# Redesigning a minibinder against a mammalian lipocalin

The binder covers a stretch of β-strands and neighbouring loops on its target, a lipocalin/cytosolic fatty-acid binding domain-containing protein from a placental mammal. This surface mixes aromatic and aliphatic side chains with a cluster of lysines and a pair of aspartates.

Target sequence: MALGLLWLGLALLGALQTQAQDSTPNPIPAPPLLRVPLQSDFQNEKFQGKWYVLGLAGNGFNKEKDSQLKMYTATYVLNEDNSYNVTSTVVWDQSCDHWTKIFIPNLHLGQFNLSNIERYTGTQNYTTRVVTTNYNQFAILYFKKVFNNQEHIKVTLYGRNKDLPSVLKEIFISFAKSLGLTEDHIIFPIPIDECVDK

Starting binder, a helical design of 87 residues: VTLEELAEFLGIPAEVLEEKVSRLPPRHRRFFERVLASSSESGSSPEEVIEEILRYFSFWFFILDDPQPEFAEMYQLLYELYRRRQQ

Predicted starting complex, target first:
Amino acid sequence: MALGLLWLGLALLGALQTQAQDSTPNPIPAPPLLRVPLQSDFQNEKFQGKWYVLGLAGNGFNKEKDSQLKMYTATYVLNEDNSYNVTSTVVWDQSCDHWTKIFIPNLHLGQFNLSNIERYTGTQNYTTRVVTTNYNQFAILYFKKVFNNQEHIKVTLYGRNKDLPSVLKEIFISFAKSLGLTEDHIIFPIPIDECVDK
Amino acid sequence: VTLEELAEFLGIPAEVLEEKVSRLPPRHRRFFERVLASSSESGSSPEEVIEEILRYFSFWFFILDDPQPEFAEMYQLLYELYRRRQQ
Repeated sequence: MALGLLWLGLALLGALQTQAQDSTPNPIPAPPLLRVPLQSDFQNEKFQGKWYVLGLAGNGFNKEKDSQLKMYTATYVLNEDNSYNVTSTVVWDQSCDHWTKIFIPNLHLGQFNLSNIERYTGTQNYTTRVVTTNYNQFAILYFKKVFNNQEHIKVTLYGRNKDLPSVLKEIFISFAKSLGLTEDHIIFPIPIDECVDK
Repeated sequence: VTLEELAEFLGIPAEVLEEKVSRLPPRHRRFFERVLASSSESGSSPEEVIEEILRYFSFWFFILDDPQPEFAEMYQLLYELYRRRQQ
């Protein structure tokens, strides 16, 4: 376990160096996918099940408007064709709500596209990449969406439990910053029990 | 806050806002209408109402990735109109 965390830290430092120079007038441009780390030898069966979303970072988030975001879950169920049904379970206004997307694997293990992208007017590309995971404790995922010719990036910190050691949260923060995000773009959802413990 | 008051705050005709709300997917339309209804009891301003709506829509757009065009167009419209007023 400790050796895996050290290895993760070394891999993320490489990604940080590739983003250090971006000073363009655009918000934060997405790096090429080849420069985003990818979990080696990804085990799609082991990744299944419920993940609590413990951290979010992205160029569409702002601490001031998003600091009241409540914890939610994403549940990954592997289909026979190796796609995932990914169901988010959320609380909004005292109601539990569910939203399911289908992630289709591409040629790179641990990388996925959104199913039926052509039905989404305005969304031109959606890619998910599992950056790192130990399957039974945490995961860090990277998402890139192109909508109306604008790139939106998102990084999630998943946990199997509602909390994680601070070192893993620091690794998540460091990775988000390596993509050009600042502390204002990073949100830690408020822990709750409603809806998410089912 | 009424829909007319919100439209006036945003700088668009009330009829335009009403039509776009009517085209929202039902779950988002119900949320929009519920925020307006509760704002009368709480005494919220039009600015507070639109901020609450944008917080909810931003979650569905960026976190849940709701792809429905009527929703996405409404989110982008409201965001742009609100951003202009903050200048």

The binder meets the target through its third, fourth and fifth helices and the loop between the last two. All structures here are models, and each verdict on binding comes from calculation rather than experiment. Every variant is built on and compared with the baseline, the best design so far. Substitutions are always in the binder.

## 1. Y56→A and D65→A

Y56, in helix 4, rests against target W92. D65, in the loop, forms salt bridges with target K101, K145 and K154, and both touches and hydrogen-bonds to Y126. Replacing both with alanine is predicted to be severely damaging. The variant cannot be placed reliably on the target, so its contacts are unknown, and this pair alone cannot show which substitution is responsible.

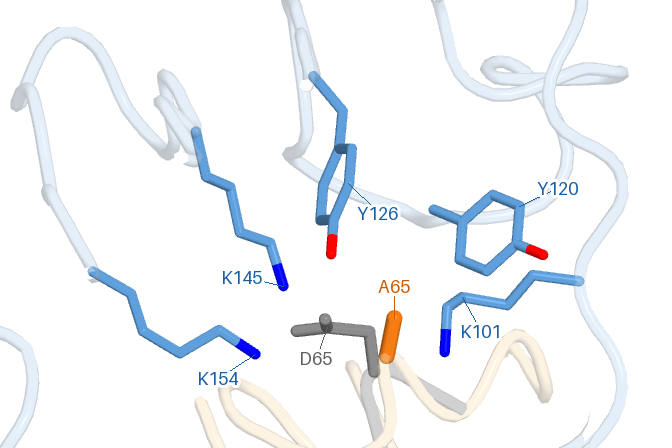
D65→A is shown with target K101, Y120, Y126, K145 and K154, with the old side chain gray, the new one orange and target residues blue. These views use one predicted model apiece and draw its polar contacts as dashes; the text counts only contacts that most of the models share.

## 2. F62→V

F62, in helix 4, lies against target G60 and F61, while its backbone hydrogen-bonds to target K154. With valine, computed binding goes down. The binder shifts, keeping the backbone bond but losing the packing, probably because valine is too short to replace the ring.

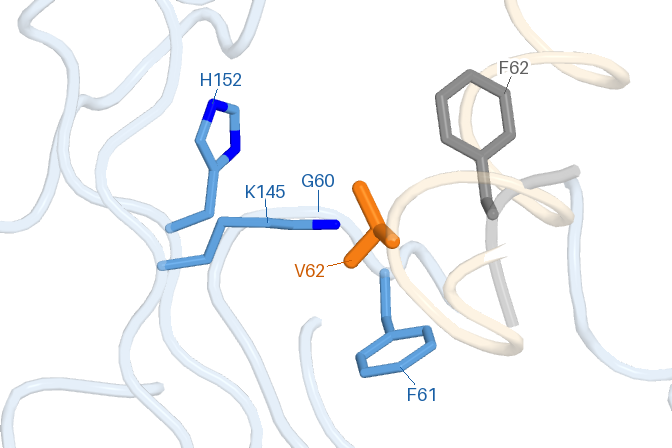
F62→V is shown with target G60, F61, K145 and H152.

## 3. F61→L and P67→V

Binder F61, in helix 4, touches target H152 and makes a backbone hydrogen bond to K145. P67, in the loop, sits against target Y120. The pair gives a predicted loss. L61 keeps the backbone bond but leaves target H152, while V67 still meets target Y120. The binder also moves, taking its F62 from target G60 and F61 to F147. Lost aromatic packing may matter, though either substitution could be responsible.

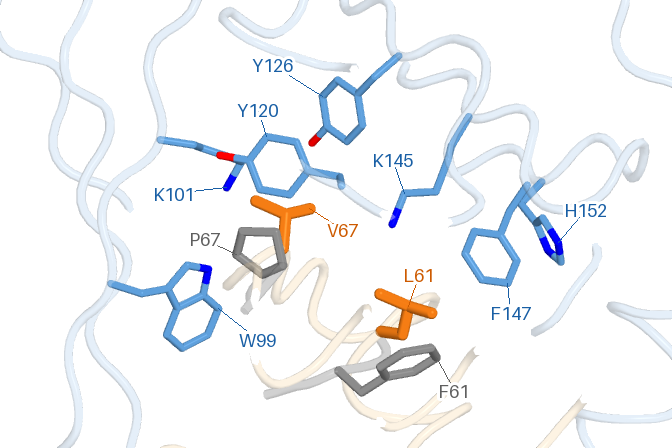
F61→L and P67→V are shown with target residues including Y120, K145, F147 and H152.

## 4. L64→S

L64, at the end of helix 4, leans on target W99 and hydrogen-bonds through its backbone to W99 and K101. Serine is predicted to be harmful. In a shifted pose, it still touches target W99 but keeps only the bond to K101. A small polar side chain probably suits this hydrophobic spot poorly.

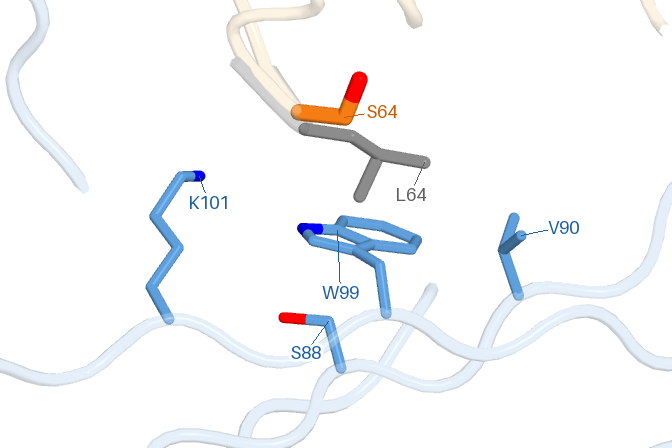
L64→S is shown with target S88, V90, W99 and K101.

## 5. I63→Y

I63, in helix 4, nestles among target L56, F61, L69 and Y72, with a backbone hydrogen bond to K154. Tyrosine is predicted to be tolerated, with no clear gain, so the baseline stays. It retains these contacts and adds a hydrogen bond to target D66 and a backbone bond to Y72. New hydrogen bonds may only repay the cost of taking polar groups out of water.

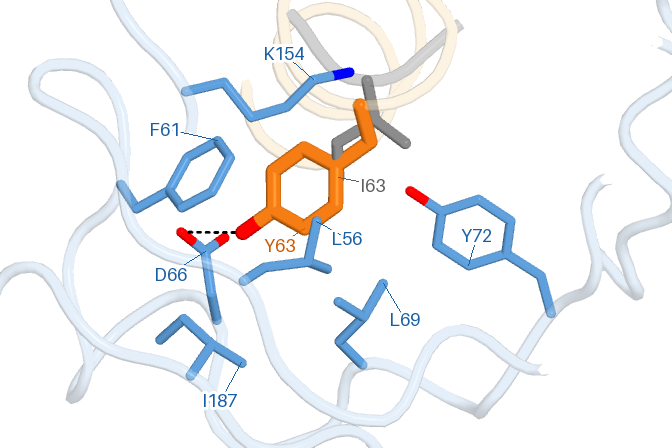
I63→Y is shown with target residues including L56, F61, D66, L69 and Y72.

## 6. F59→M and L64→Y

F59, in helix 4, contacts target L69, V90 and W92. L64 touches target W99 and has backbone bonds to W99 and K101. Together the substitutions are predicted to be advantageous, and both enter the baseline.

The pose adjusts, with M59 keeping target L69 and W92. Y64 spans target L69, Y72, V90 and W99, though it loses the bond to K101. The pair may fill this hydrophobic patch better, but neither substitution can take the credit alone.

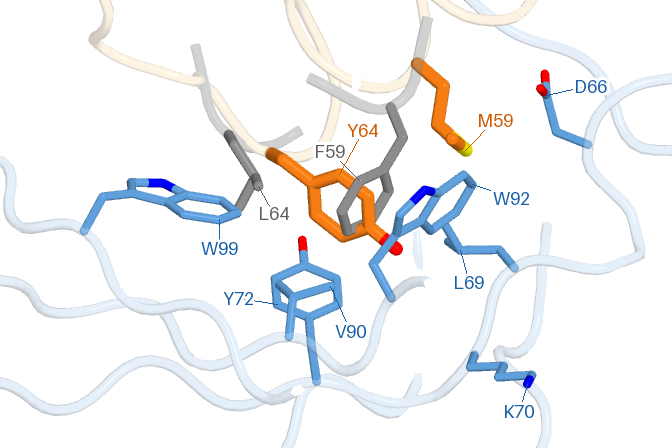
F59→M and L64→Y are shown with target residues including L69, Y72, V90, W92 and W99.

## 7. Y64→L and Y79→E

Y64 covers target L69, Y72, V90 and W99. Y79, in helix 5, lies on target F147 and N148 and hydrogen-bonds to Q150. Computed binding holds about level, and the baseline is kept. As the binder shifts, L64 gives up target L69 and Y72 but regains the backbone bond to K101, while E79 finds no lasting partner. The contacts do not readily explain why so little changes.

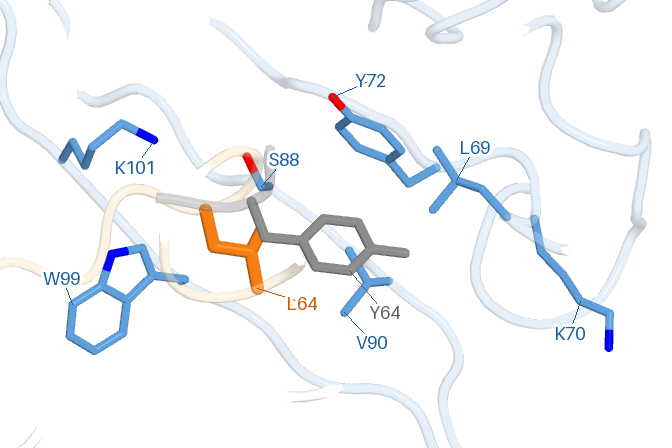
Y64→L is shown with target residues including L69, Y72, V90, W99 and K101.

## 8. D65→A

Here D65 changes alone, starting from salt bridges with target K101, K145 and K154 and a hydrogen bond to Y126. The result is a large predicted loss. Alanine merely touches target K101. The likely reason is that the clustered lysines are left without a negative charge to balance them.

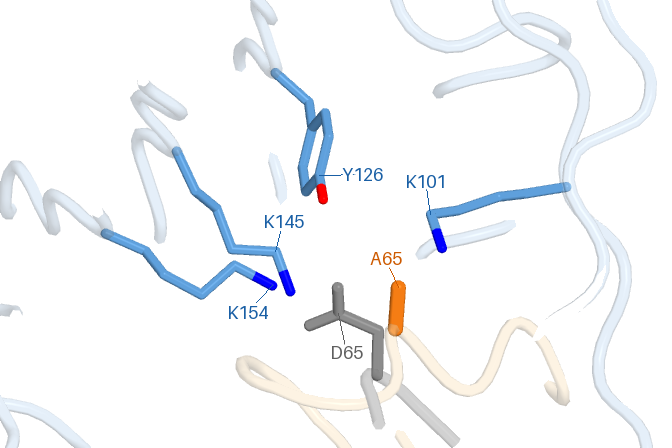
D65→A is shown with target K101, Y126, K145 and K154.

## 9. D65→T and E73→K

D65 engages the same target lysines and Y126, whereas E73, in helix 5, only grazes target T121. This variant is predicted to be damaging. T65 keeps just a contact with target K101, and K73 stays as peripheral as the glutamate was. The missing salt bridges are the likelier cause, since threonine is polar but uncharged, although the substitutions are not separated.

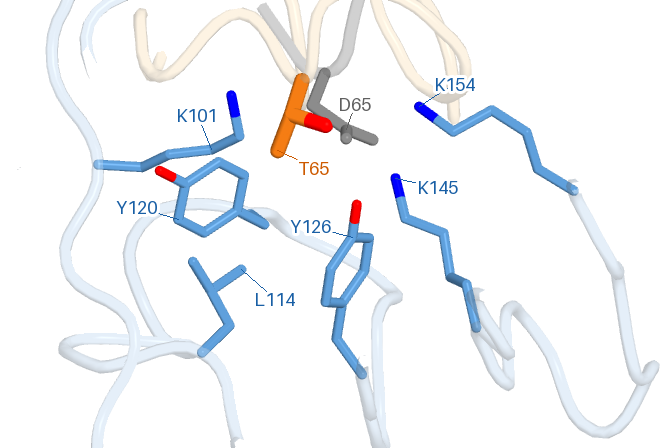
D65→T is shown with target residues including K101, Y126, K145 and K154.

## 10. Y64→W

Y64 lies across target L69, Y72, V90 and W99, with a backbone bond to W99. Computed binding falls with tryptophan. The larger ring keeps these contacts and adds target W92, but the pose moves. It may be too bulky to settle well, despite touching more of the target.

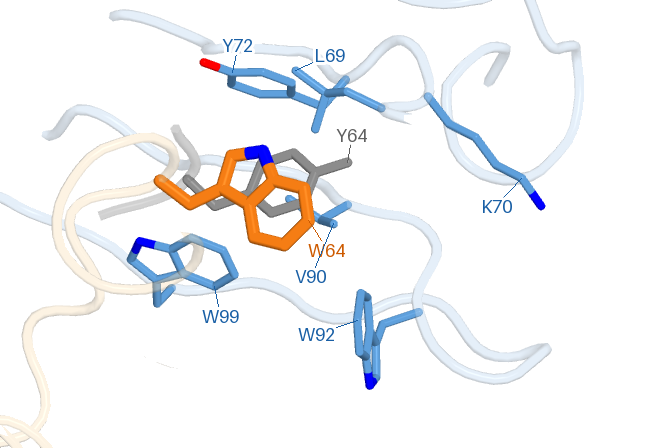
Y64→W is shown with target L69, K70, Y72, V90, W92 and W99.

## 11. Y56→V

Y56 rests on target W92 from helix 4. Valine is predicted to be helpful and joins the baseline. It still meets target W92, while binder D66 gains contact with target W99 and binder Q76 with target G122. A compact hydrophobic side chain may let the rest of the interface seat more closely.

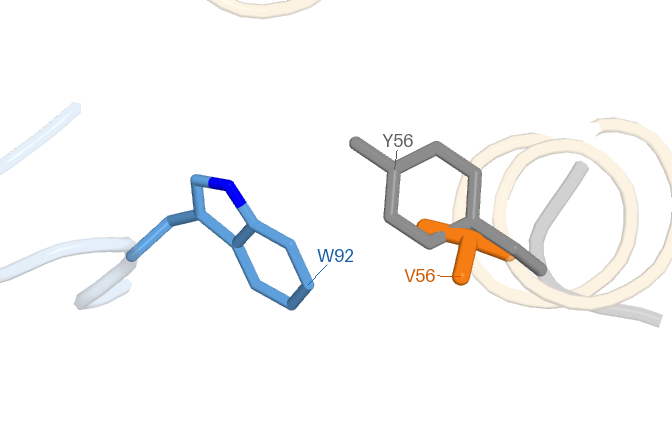
Y56→V is shown with target W92.

## 12. R27→Y and R83→K

R27, in helix 3, lies along target W92, D97 and W99 and forms a salt bridge with D97. R83, in helix 5, just brushes target Q150. The combination is predicted to be harmful. Y27 touches target D97 and W99 without the charge pairing, and K83 has only a glancing contact with target D22. The lost salt bridge is a plausible cause, though it is not tested alone.

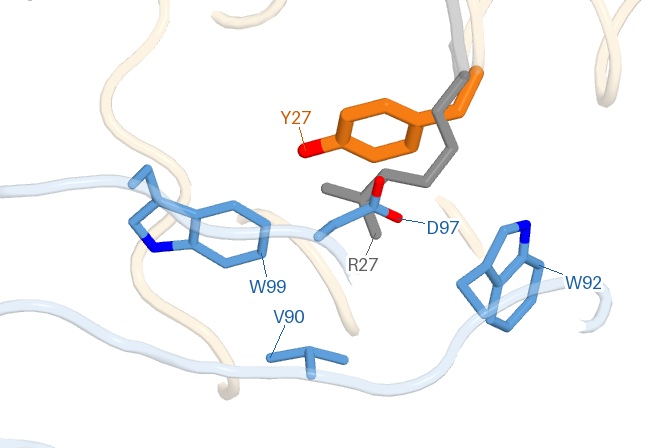
R27→Y is shown with target V90, W92, D97 and W99.

## 13. P67→M

In the current baseline, loop residue P67 touches target W99 and Y120. Methionine brings a large predicted gain and is carried forward. It reaches target K101, L114, Y120, T123 and K145. Nearby, binder D65 gains a backbone bond to target W99, binder Q68 meets the same tryptophan, and binder P69 meets target Y120.

The long, flexible side chain probably fills space that proline and valine cannot reach. Removing the proline ring may also let the loop fit better.

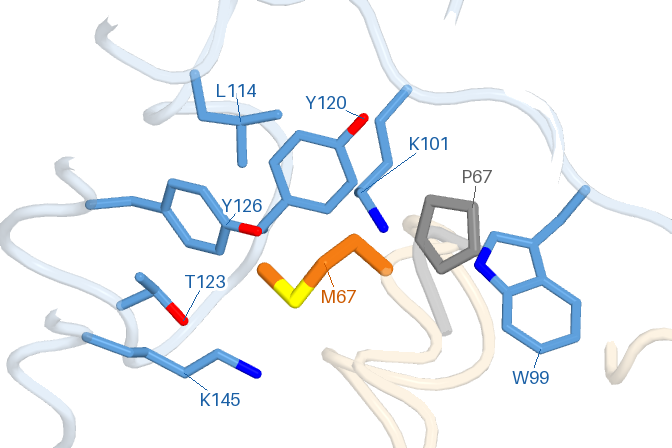
P67→M is shown with target residues including K101, L114, Y120, T123 and K145.

## 14. E80→H

E80, in helix 5, hydrogen-bonds to target N148. Histidine is predicted to be harmless but no improvement, and is not adopted. It makes no persistent target contact, which suggests that the original bond contributes little.

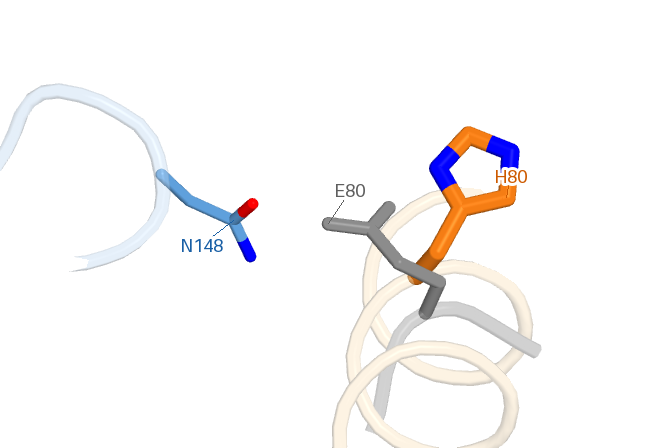
E80→H is shown with target N148.

## 15. Q68→E and A72→V

Loop residue Q68 touches target W99, and A72, in helix 5, touches target Y120. Computed binding goes down. E68 turns to a salt bridge with target R119, and V72 meets target F147. Farther away, binder R30 replaces R27 as the partner of target D97. The new charge pairs apparently do not make up for the disturbed contacts, and either substitution may be the cause.

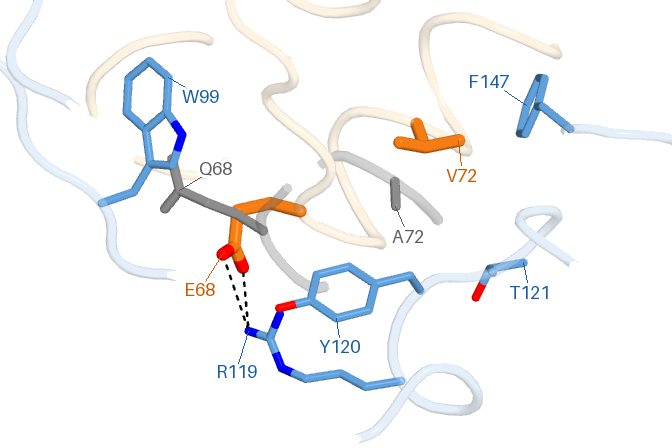
Q68→E and A72→V are shown with target W99, R119, Y120, T121 and F147.

## 16. R34→K

R34, in helix 3, forms a salt bridge with target D93. Lysine leaves predicted binding essentially unchanged, and the baseline keeps arginine. The bridge survives, so either positive side chain seems to serve.

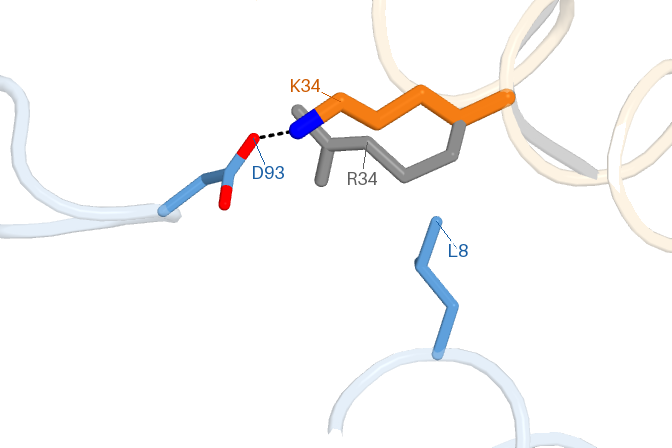
R34→K is shown with target L8 and D93, with the old binder laid onto the new pose.

## 17. R27→Y and F62→Y

R27 contacts target W92 and pairs with D97, while F62 now sits against target K145, F147 and H152. The two tyrosines are predicted to be very harmful. Y27 touches target D97 without a salt bridge. Y62 leaves target K145 and F147 for P25 and G60, and hydrogen-bonds to H152. The lost charge and the displaced ring may both contribute, but their shares are unknown.

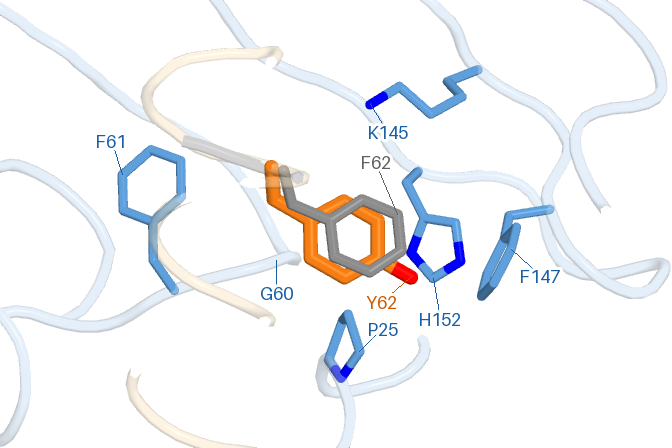
F62→Y is shown with target P25, G60, F61, K145, F147 and H152.

## The final design and what the target wants

The best design is variant 13, which carries Y56→V, F59→M, L64→Y and P67→M. Its predicted binding is far better than that of the starting design, and its interface is modelled with confidence.

Final sequence: VTLEELAEFLGIPAEVLEEKVSRLPPRHRRFFERVLASSSESGSSPEEVIEEILRVFSMWFFIYDDMQPEFAEMYQLLYELYRRRQQ

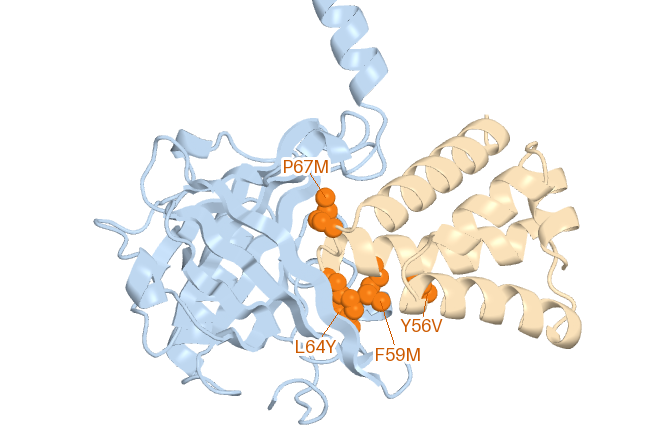
The whole final complex is shown with the target pale blue, the binder pale orange and the side chains that differ from the start as orange spheres.

The predictions favor an interface centred on the end of binder helix 4 and the following loop. The clearest preferences are aspartate at 65, facing the target's lysines and Y126, and a long hydrophobic side chain, methionine, at 67, reaching toward target L114 and Y120. Against the patch formed by target L69, V90, W92 and W99, they favor compact valine at 56 and methionine at 59 paired with tyrosine at 64, although leucine at 64 may also serve. They support keeping phenylalanine at binder 62 and, less certainly, 61, while 63 accepts isoleucine or tyrosine.

In helix 3, the predictions lean toward arginine at 27, opposite target D97, and accept arginine or lysine at 34, opposite target D93. Binder position 80 appears permissive, and 79 may be too. The changes to avoid are removing the charge at 65, shrinking 62, and making 64 as small as serine or as large as tryptophan. Extra contacts alone do not guarantee a predicted gain.